# Side chains at the interface of a minibinder and toxin CcdB

A valine on a short helix of the bacterial toxin CcdB sat at the heart of this site, surrounded by hydrophobic side chains from a 65-residue minibinder. Binding was never measured; every structure and outcome here was computed.

Target sequence: MEQYCAYENTGSGKKVFPYLINLQHPVANVLKHILVAPVIEQNQLPDTQPPTKICPVITIAGQTYIVMTHMMAGLPQKELGKRVADLTADRAALRDAIAFLINGY

Starting binder sequence: MEEDVKYLLEYLRREGHPDLAEEVKRVYYEKKAMYEGMGYSPEEVAARVAADLAALVLFTLEDSN

Modelled complex:
């Protein structure tokens, strides 16, 4: 599993959250669970946009997704399927969103 | 403590991160007690604690990069 790559969600909720972003630092790869954040299609959010500082906007295969950073969780490795995108270019936004959630600024 | 968490602590100490290893250990016990007090099952406690430890490692090592 590559850090800052998106993977297919093979678990429950894949209909709403089709992809999971691997946030796990390689040092922590000895852990059984992988730290991930789910994404949702921007057009699946009916009324309000989430704050972009907390929920960054990314592109996967030409479609716009919102990273639901506040839903980040540790999942068993088997719930991650095929790699579908390299999001290394979005690393700064993803890291800043995580830092904001942990530190509050 | 779970064996994968023990491996993480040993790895951090061997690779020159003893201060982070001590912080990971402290956070492990703090968060475990917190989630148990909230009534989560042992399996859910383990998963939530693992996520908190992974986030601590990510934030600490990415900042010191």
């Amino acid at each position: 599993m590559e850090q800052y790559c998106a993977y297919e969600n093979t678990g429950s909720g894949k209909k709403v959250f089709p992809y999971l972003i691997n946030l796990q630092h390689p040092v922590a790869n000895v852990l059984k669970h992988i730290l991930v954040a789910p994404v949702i299609e921007q057009n699946q959010l009916p009324d309000t946009q989430p704050p972009t500082k907390i929920c960054p906007v990314i592109t996967i295969a030409g479609q716009t997704y919102i990273v639901m950073t506040h839903m980040m969780a540790g999942l068993p490795q088997k719930e991650l399927g095929k790699r579908v995108a390299d999001l290394t270019a979005d690393r700064a936004a993803l890291r800043d969103a995580i830092a904001f959630l942990i530190n509050g600024y | 403590m779970e064996e994968d968490v023990k491996y993480l602590l040993e790895y951090l100490r061997r690779e020159g991160h003893p201060d982070l290893a001590e912080e990971v250990k402290r956070v492990y016990y703090e968060k475990k007690a917190m989630y148990e007090g909230m009534g989560y099952s042992p399996e859910e406690v383990a998963a939530r604690v693992a996520a908190d430890l992974a986030a601590l490692v990510l934030f600490t090592l990415e900042d010191s990069n």

The binder's first and third helices met over that valine, target Val27. The first helix also covered target Val30, Leu31 and Lys32, while the third helix and the loop after it ran from target His33 past Leu35 and His25 to CcdB's C-terminal helix. Each mutant carried one mutation and was compared with the running best, initially the starting design.

## The two helices around target Val27

L58N replaced a leucine in the binder's third helix that lay against target His25 and Ile98. Grafting it onto the running best greatly loosened the predicted grip. The mutant could not be placed reliably on CcdB, probably because a polar amide was a poor substitute for leucine beside the greasy Ile98.

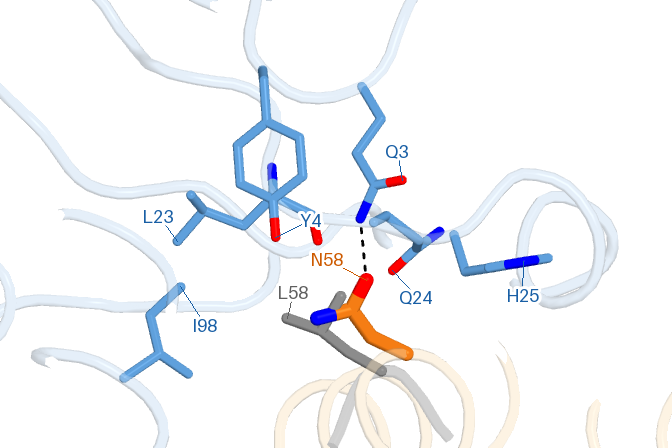
L58N is shown near target His25 and Ile98, with the old side chain gray, the new one orange and target residues blue. The close-ups each come from a single predicted structure, whose polar contacts are dashed; some don't hold up in repeat predictions, and the text doesn't count them.

D4R changed a first-helix aspartate that touched target Leu31 and Lys32 and hydrogen-bonded to the Lys32 backbone. Scoring it suggested far poorer binding, and no dependable complex emerged. Arginine likely forfeited that hydrogen bond while bringing positive charge close to the lysine.

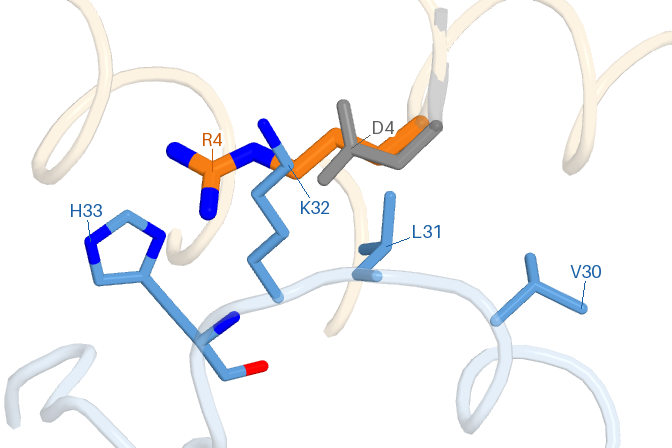
D4R is laid onto the earlier design's pose, beside target Val30, Leu31, Lys32 and His33.

V5L enlarged the next binder residue, which only grazed target Leu31. With it included, the binder was expected to fall far short of the running best. Its placement became uncertain, which so slight an original contact did not explain.

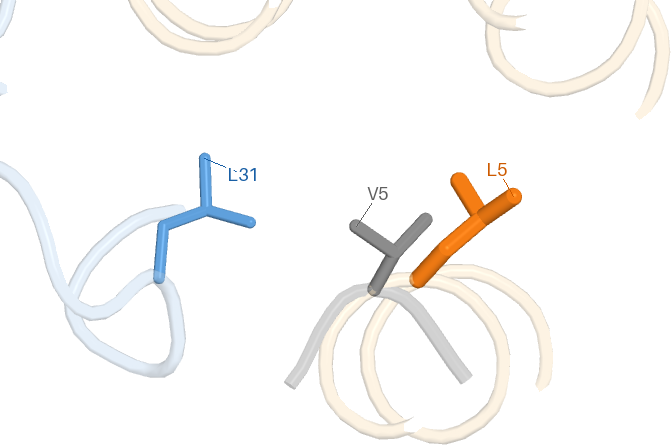
V5L is shown beside target Leu31.

Y7I exchanged a first-helix tyrosine that just brushed target Val30. Adding it to the running best improved the modelled grip, and it was carried forward. Isoleucine settled against Val30, although binder Glu62 no longer packed against target Arg95. A compact, branched hydrocarbon probably fitted the valine better than the long phenol had.

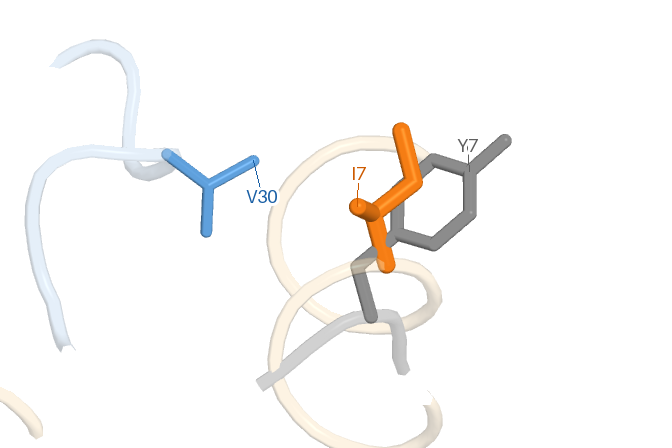
Y7I is shown beside target Val30.

## The surface from target His25 to His33

L61H altered a binder loop leucine that rested on target His25 and Val27. The prediction pointed to much poorer binding, with no clear docking arrangement. The more polar imidazole presumably could not replace leucine's hydrophobic cover over this patch.

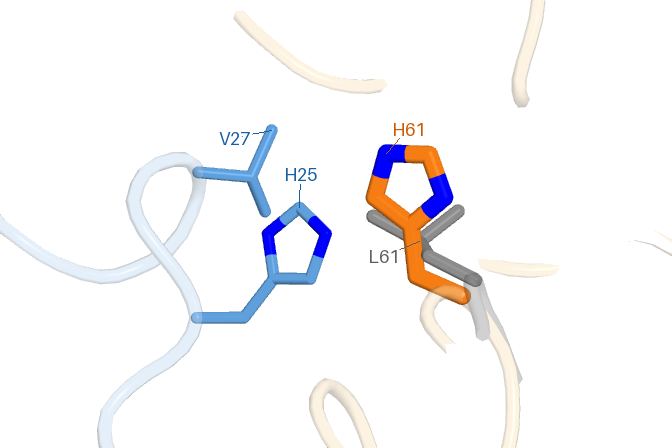
L61H is shown with target His25 and Val27.

A47R replaced a third-helix alanine in light contact with target His33 and Gly74. As long as it was present, the binder was predicted to underperform the running best. Arginine pressed more closely on both residues, but accommodating a long, charged side chain there may have cost more than the added contact returned.

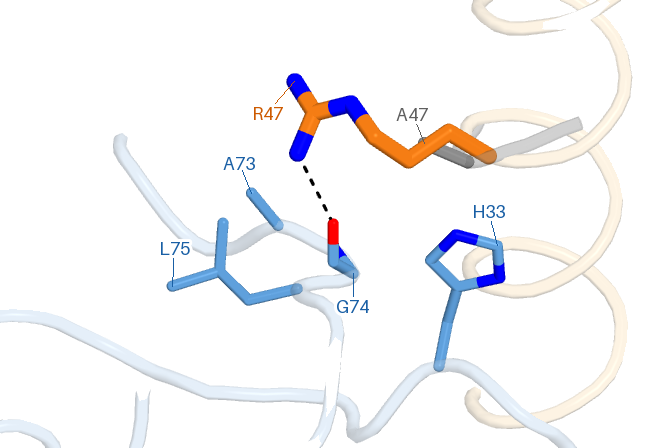
A47R is shown among target His33, Ala73, Gly74 and Leu75.

A47H put a ring in place of the same alanine beside target His33 and Gly74. Grafting it on sharply weakened the computed hold, leaving the binder's position unresolved. Space was probably tight, and a rigid ring had fewer ways to bend aside than arginine.

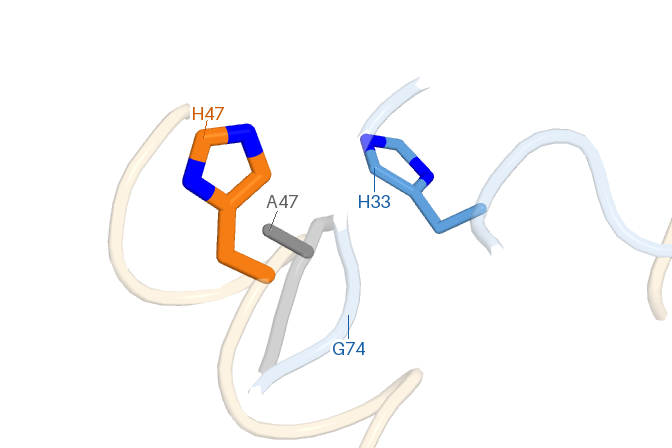
A47H is shown with target His33 and Gly74.

L58F enlarged binder Leu58, which in the running best lay mainly against target His25. Scoring suggested poorer binding. Phenylalanine leaned on target Arg95 and Ile98 instead of His25, hinting that this position depended on shape as well as hydrophobicity.

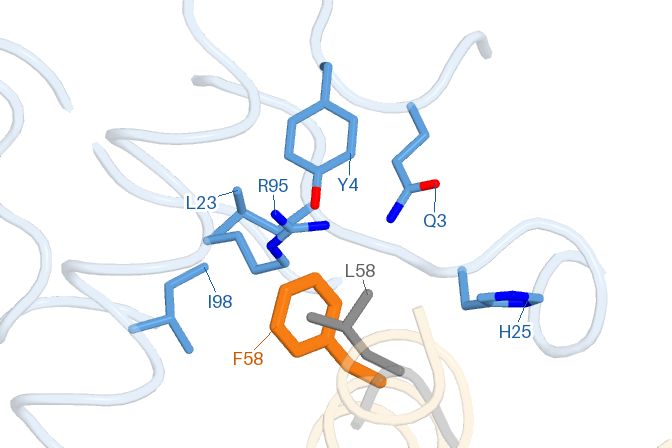
L58F is shown near target His25, Arg95 and Ile98.

A47N introduced an amide where binder Ala47 skimmed target His33 and Gly74. With this mutation, the binder was expected to trail the running best badly, and it found no convincing placement. Even asparagine may have been too large, or too costly to strip of water.

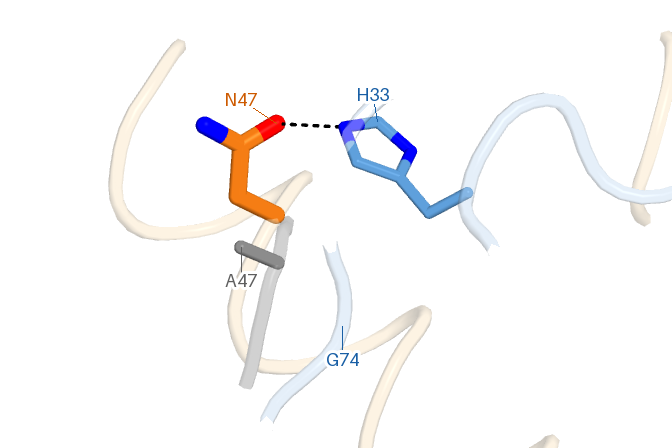
A47N is shown with target His33 and Gly74.

L58V shortened the binder leucine that met target His25. Building it into the running best loosened the predicted grip. Valine touched target Gln24, His25 and Ile98, and binder Glu62 regained its packing against target Arg95. However, binder Leu8 shifted from target Val27 to Ala28, and binder Val57 also lost Val27. The shorter side chain may have reseated the binder at the expense of that central cluster.

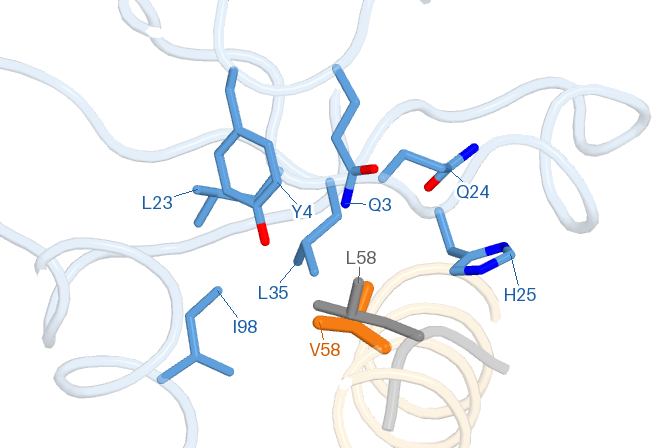
L58V is shown near target Gln24, His25 and Ile98.

L61A trimmed the binder loop leucine covering target His25 and Val27 to a methyl side chain. The calculation indicated far poorer binding and gave no trustworthy complex. Together with L61H, this suggested that the position needed both bulk and nonpolar character. The running best still carried only Y7I.

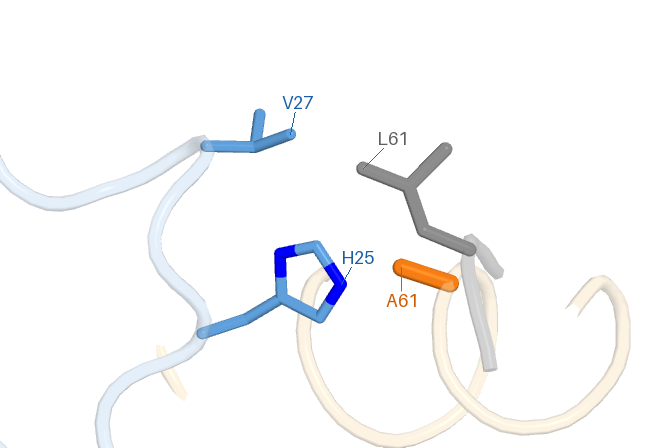
L61A is shown with target His25 and Val27.

## The binder loop beside target Arg91

E62P replaced a binder loop glutamate that hydrogen-bonded to target Gln3 and Tyr4, formed a salt bridge with Arg91 and made a backbone hydrogen bond to Arg95. With proline included, the binder was predicted to outbind the running best, and the mutation was kept alongside Y7I.

Pro62 made a backbone hydrogen bond to target His25. Binder Asp63 took over the salt bridge to target Arg91 and lay against Arg95, while binder Ala54 reached target Gln24. Proline restricts backbone rotation, so it may have held the loop in a shape that let the neighboring acid stand in for the glutamate.

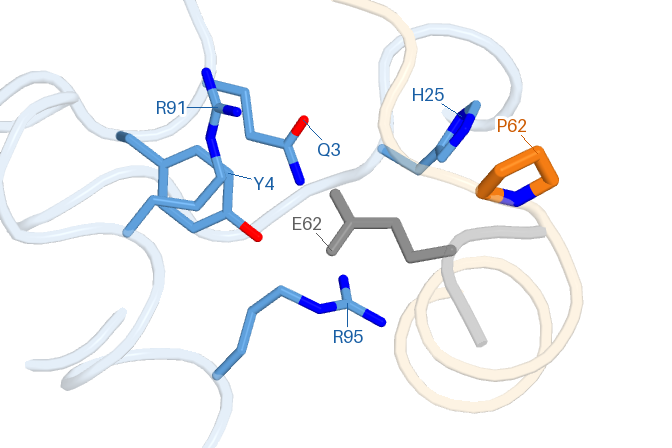
E62P is shown among target Gln3, Tyr4, His25, Arg91 and Arg95.

## The third helix along the target's strands and C-terminal helix

A46Y placed tyrosine where a binder alanine had only glanced off target His33. Grafting it onto the running best weakened the modelled grip. Tyrosine lay against target Lys32 and His33 and hydrogen-bonded to the Lys32 backbone, but binder Ala47 and Ala50 lost His33, and binder Ala54 lost target Gln24. The ring probably propped the helix away from the surface.

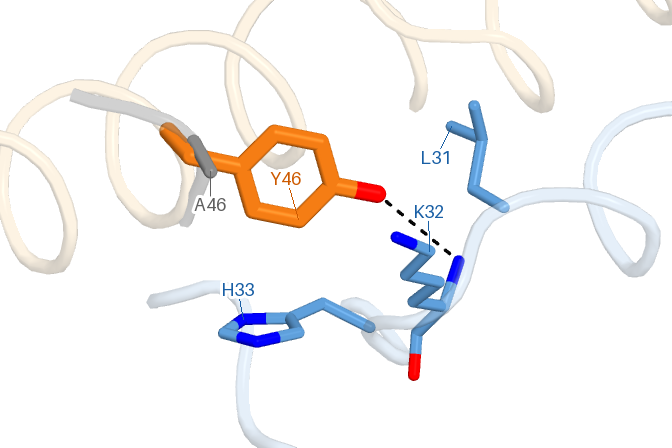
A46Y is shown beside target Leu31, Lys32 and His33.

A51M lengthened a binder alanine that lightly touched target Leu35, Ala73 and Gly74. Scoring it suggested much poorer binding. Methionine did pack against Leu35 and Ala73, so the contacts alone did not explain the drop; crowding beneath the helix was one possibility.

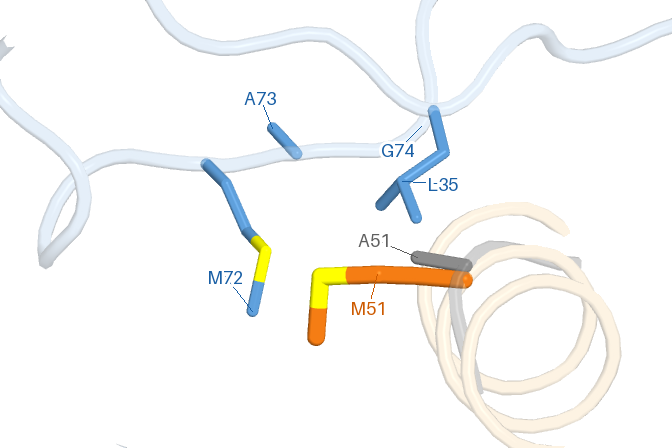
A51M is shown among target Leu35, Met72, Ala73 and Gly74.

A47S added a hydroxyl to binder Ala47, which by now sat snugly against target His33. While it carried serine, the binder was expected to lag behind the running best. Serine hydrogen-bonded to the backbone of target Gly74, but its packing against His33 disappeared, as did that of binder Ala54 against target Gln24. Every replacement tried here was larger and more polar than alanine, so either property could have been responsible.

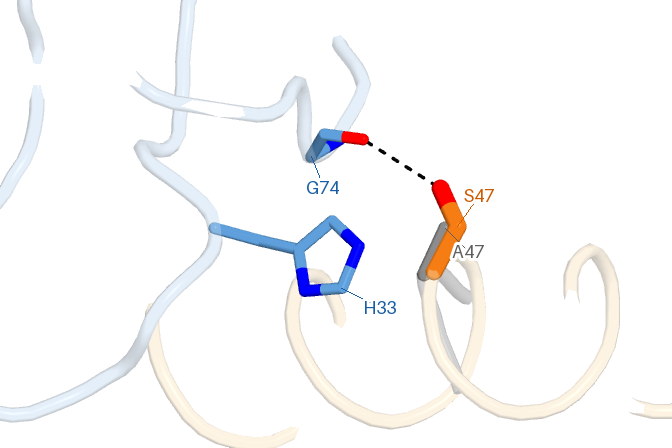
A47S is shown with target His33 and Gly74.

A51I put a branched side chain where binder Ala51 brushed target Leu35, Ala73 and Gly74. Adding it greatly loosened the predicted hold, and the binder had no well-defined position. Since methionine and isoleucine are both hydrophobic, size was the likelier problem.

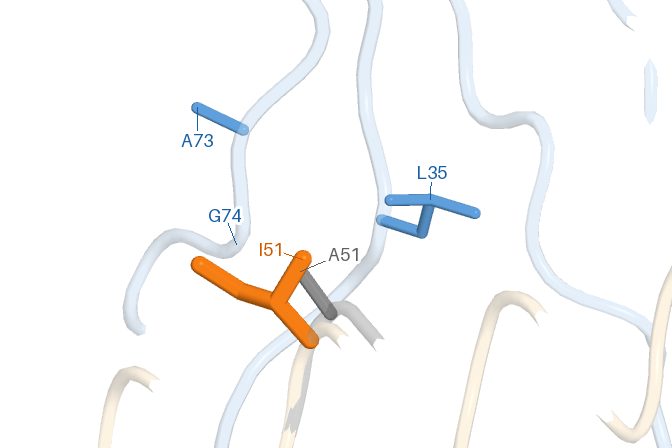
A51I is shown with target Leu35, Ala73 and Gly74.

F59M exchanged a third-helix phenylalanine that lay across target Ile98, Ala99 and Ile102. Scoring predicted far better binding, and this mutant became the running best. Methionine kept those contacts and added target Arg95, while binder Ala51 closed onto target Ala73. The flexible chain probably followed the target helix better than the rigid ring, letting the binder sit closer.

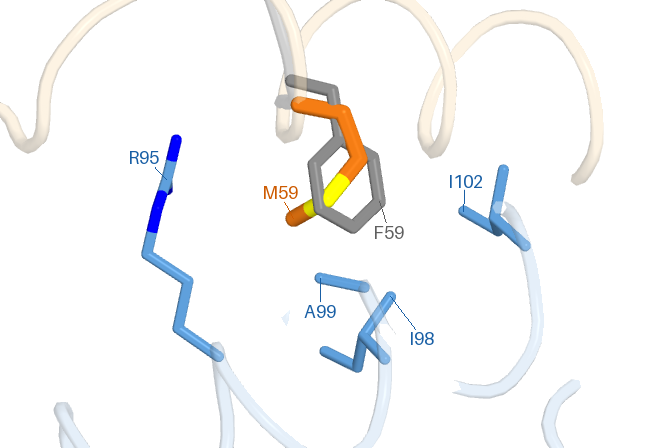
F59M is shown against target Arg95, Ile98, Ala99 and Ile102.

## The whole interface

The best design overall combined Y7I, E62P and F59M. It was predicted to bind far better than the start, with a confidently modelled interface.

Final binder sequence: MEEDVKILLEYLRREGHPDLAEEVKRVYYEKKAMYEGMGYSPEEVAARVAADLAALVLMTLPDSN

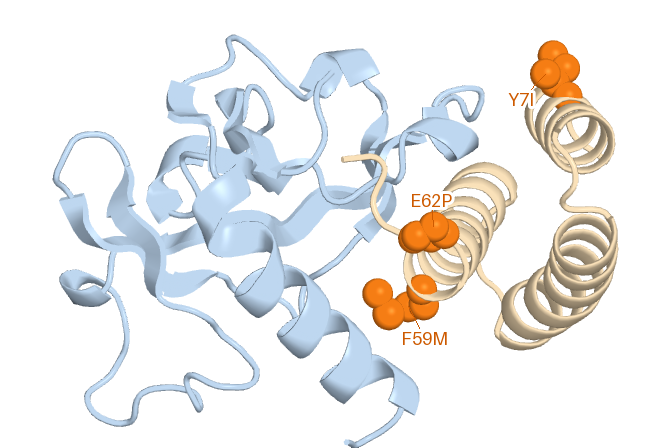
The final complex is shown with the target pale blue, the binder pale orange and the side chains that differ from the start as orange spheres.

The predictions favored a hydrophobic collar around target Val27, built from binder Leu8, Tyr11, Leu12, Val57 and Leu61, with Ile7 extending it to target Val30. Facing target Ile98 and its neighbors, they preferred leucine at binder position 58 and methionine at 59 over phenylalanine at either. Acidic binder residues suited the edges: Asp4 at the backbone of target Lys32, and Asp63, following Pro62, at target Arg91 and Arg95.

Over the target's strands, the predictions favored alanine at binder positions 46, 47 and 51, even when a larger residue made new contacts. The other changes to avoid in the binder were arginine at 4, leucine at 5, and a shorter or more polar side chain at 58 or 61.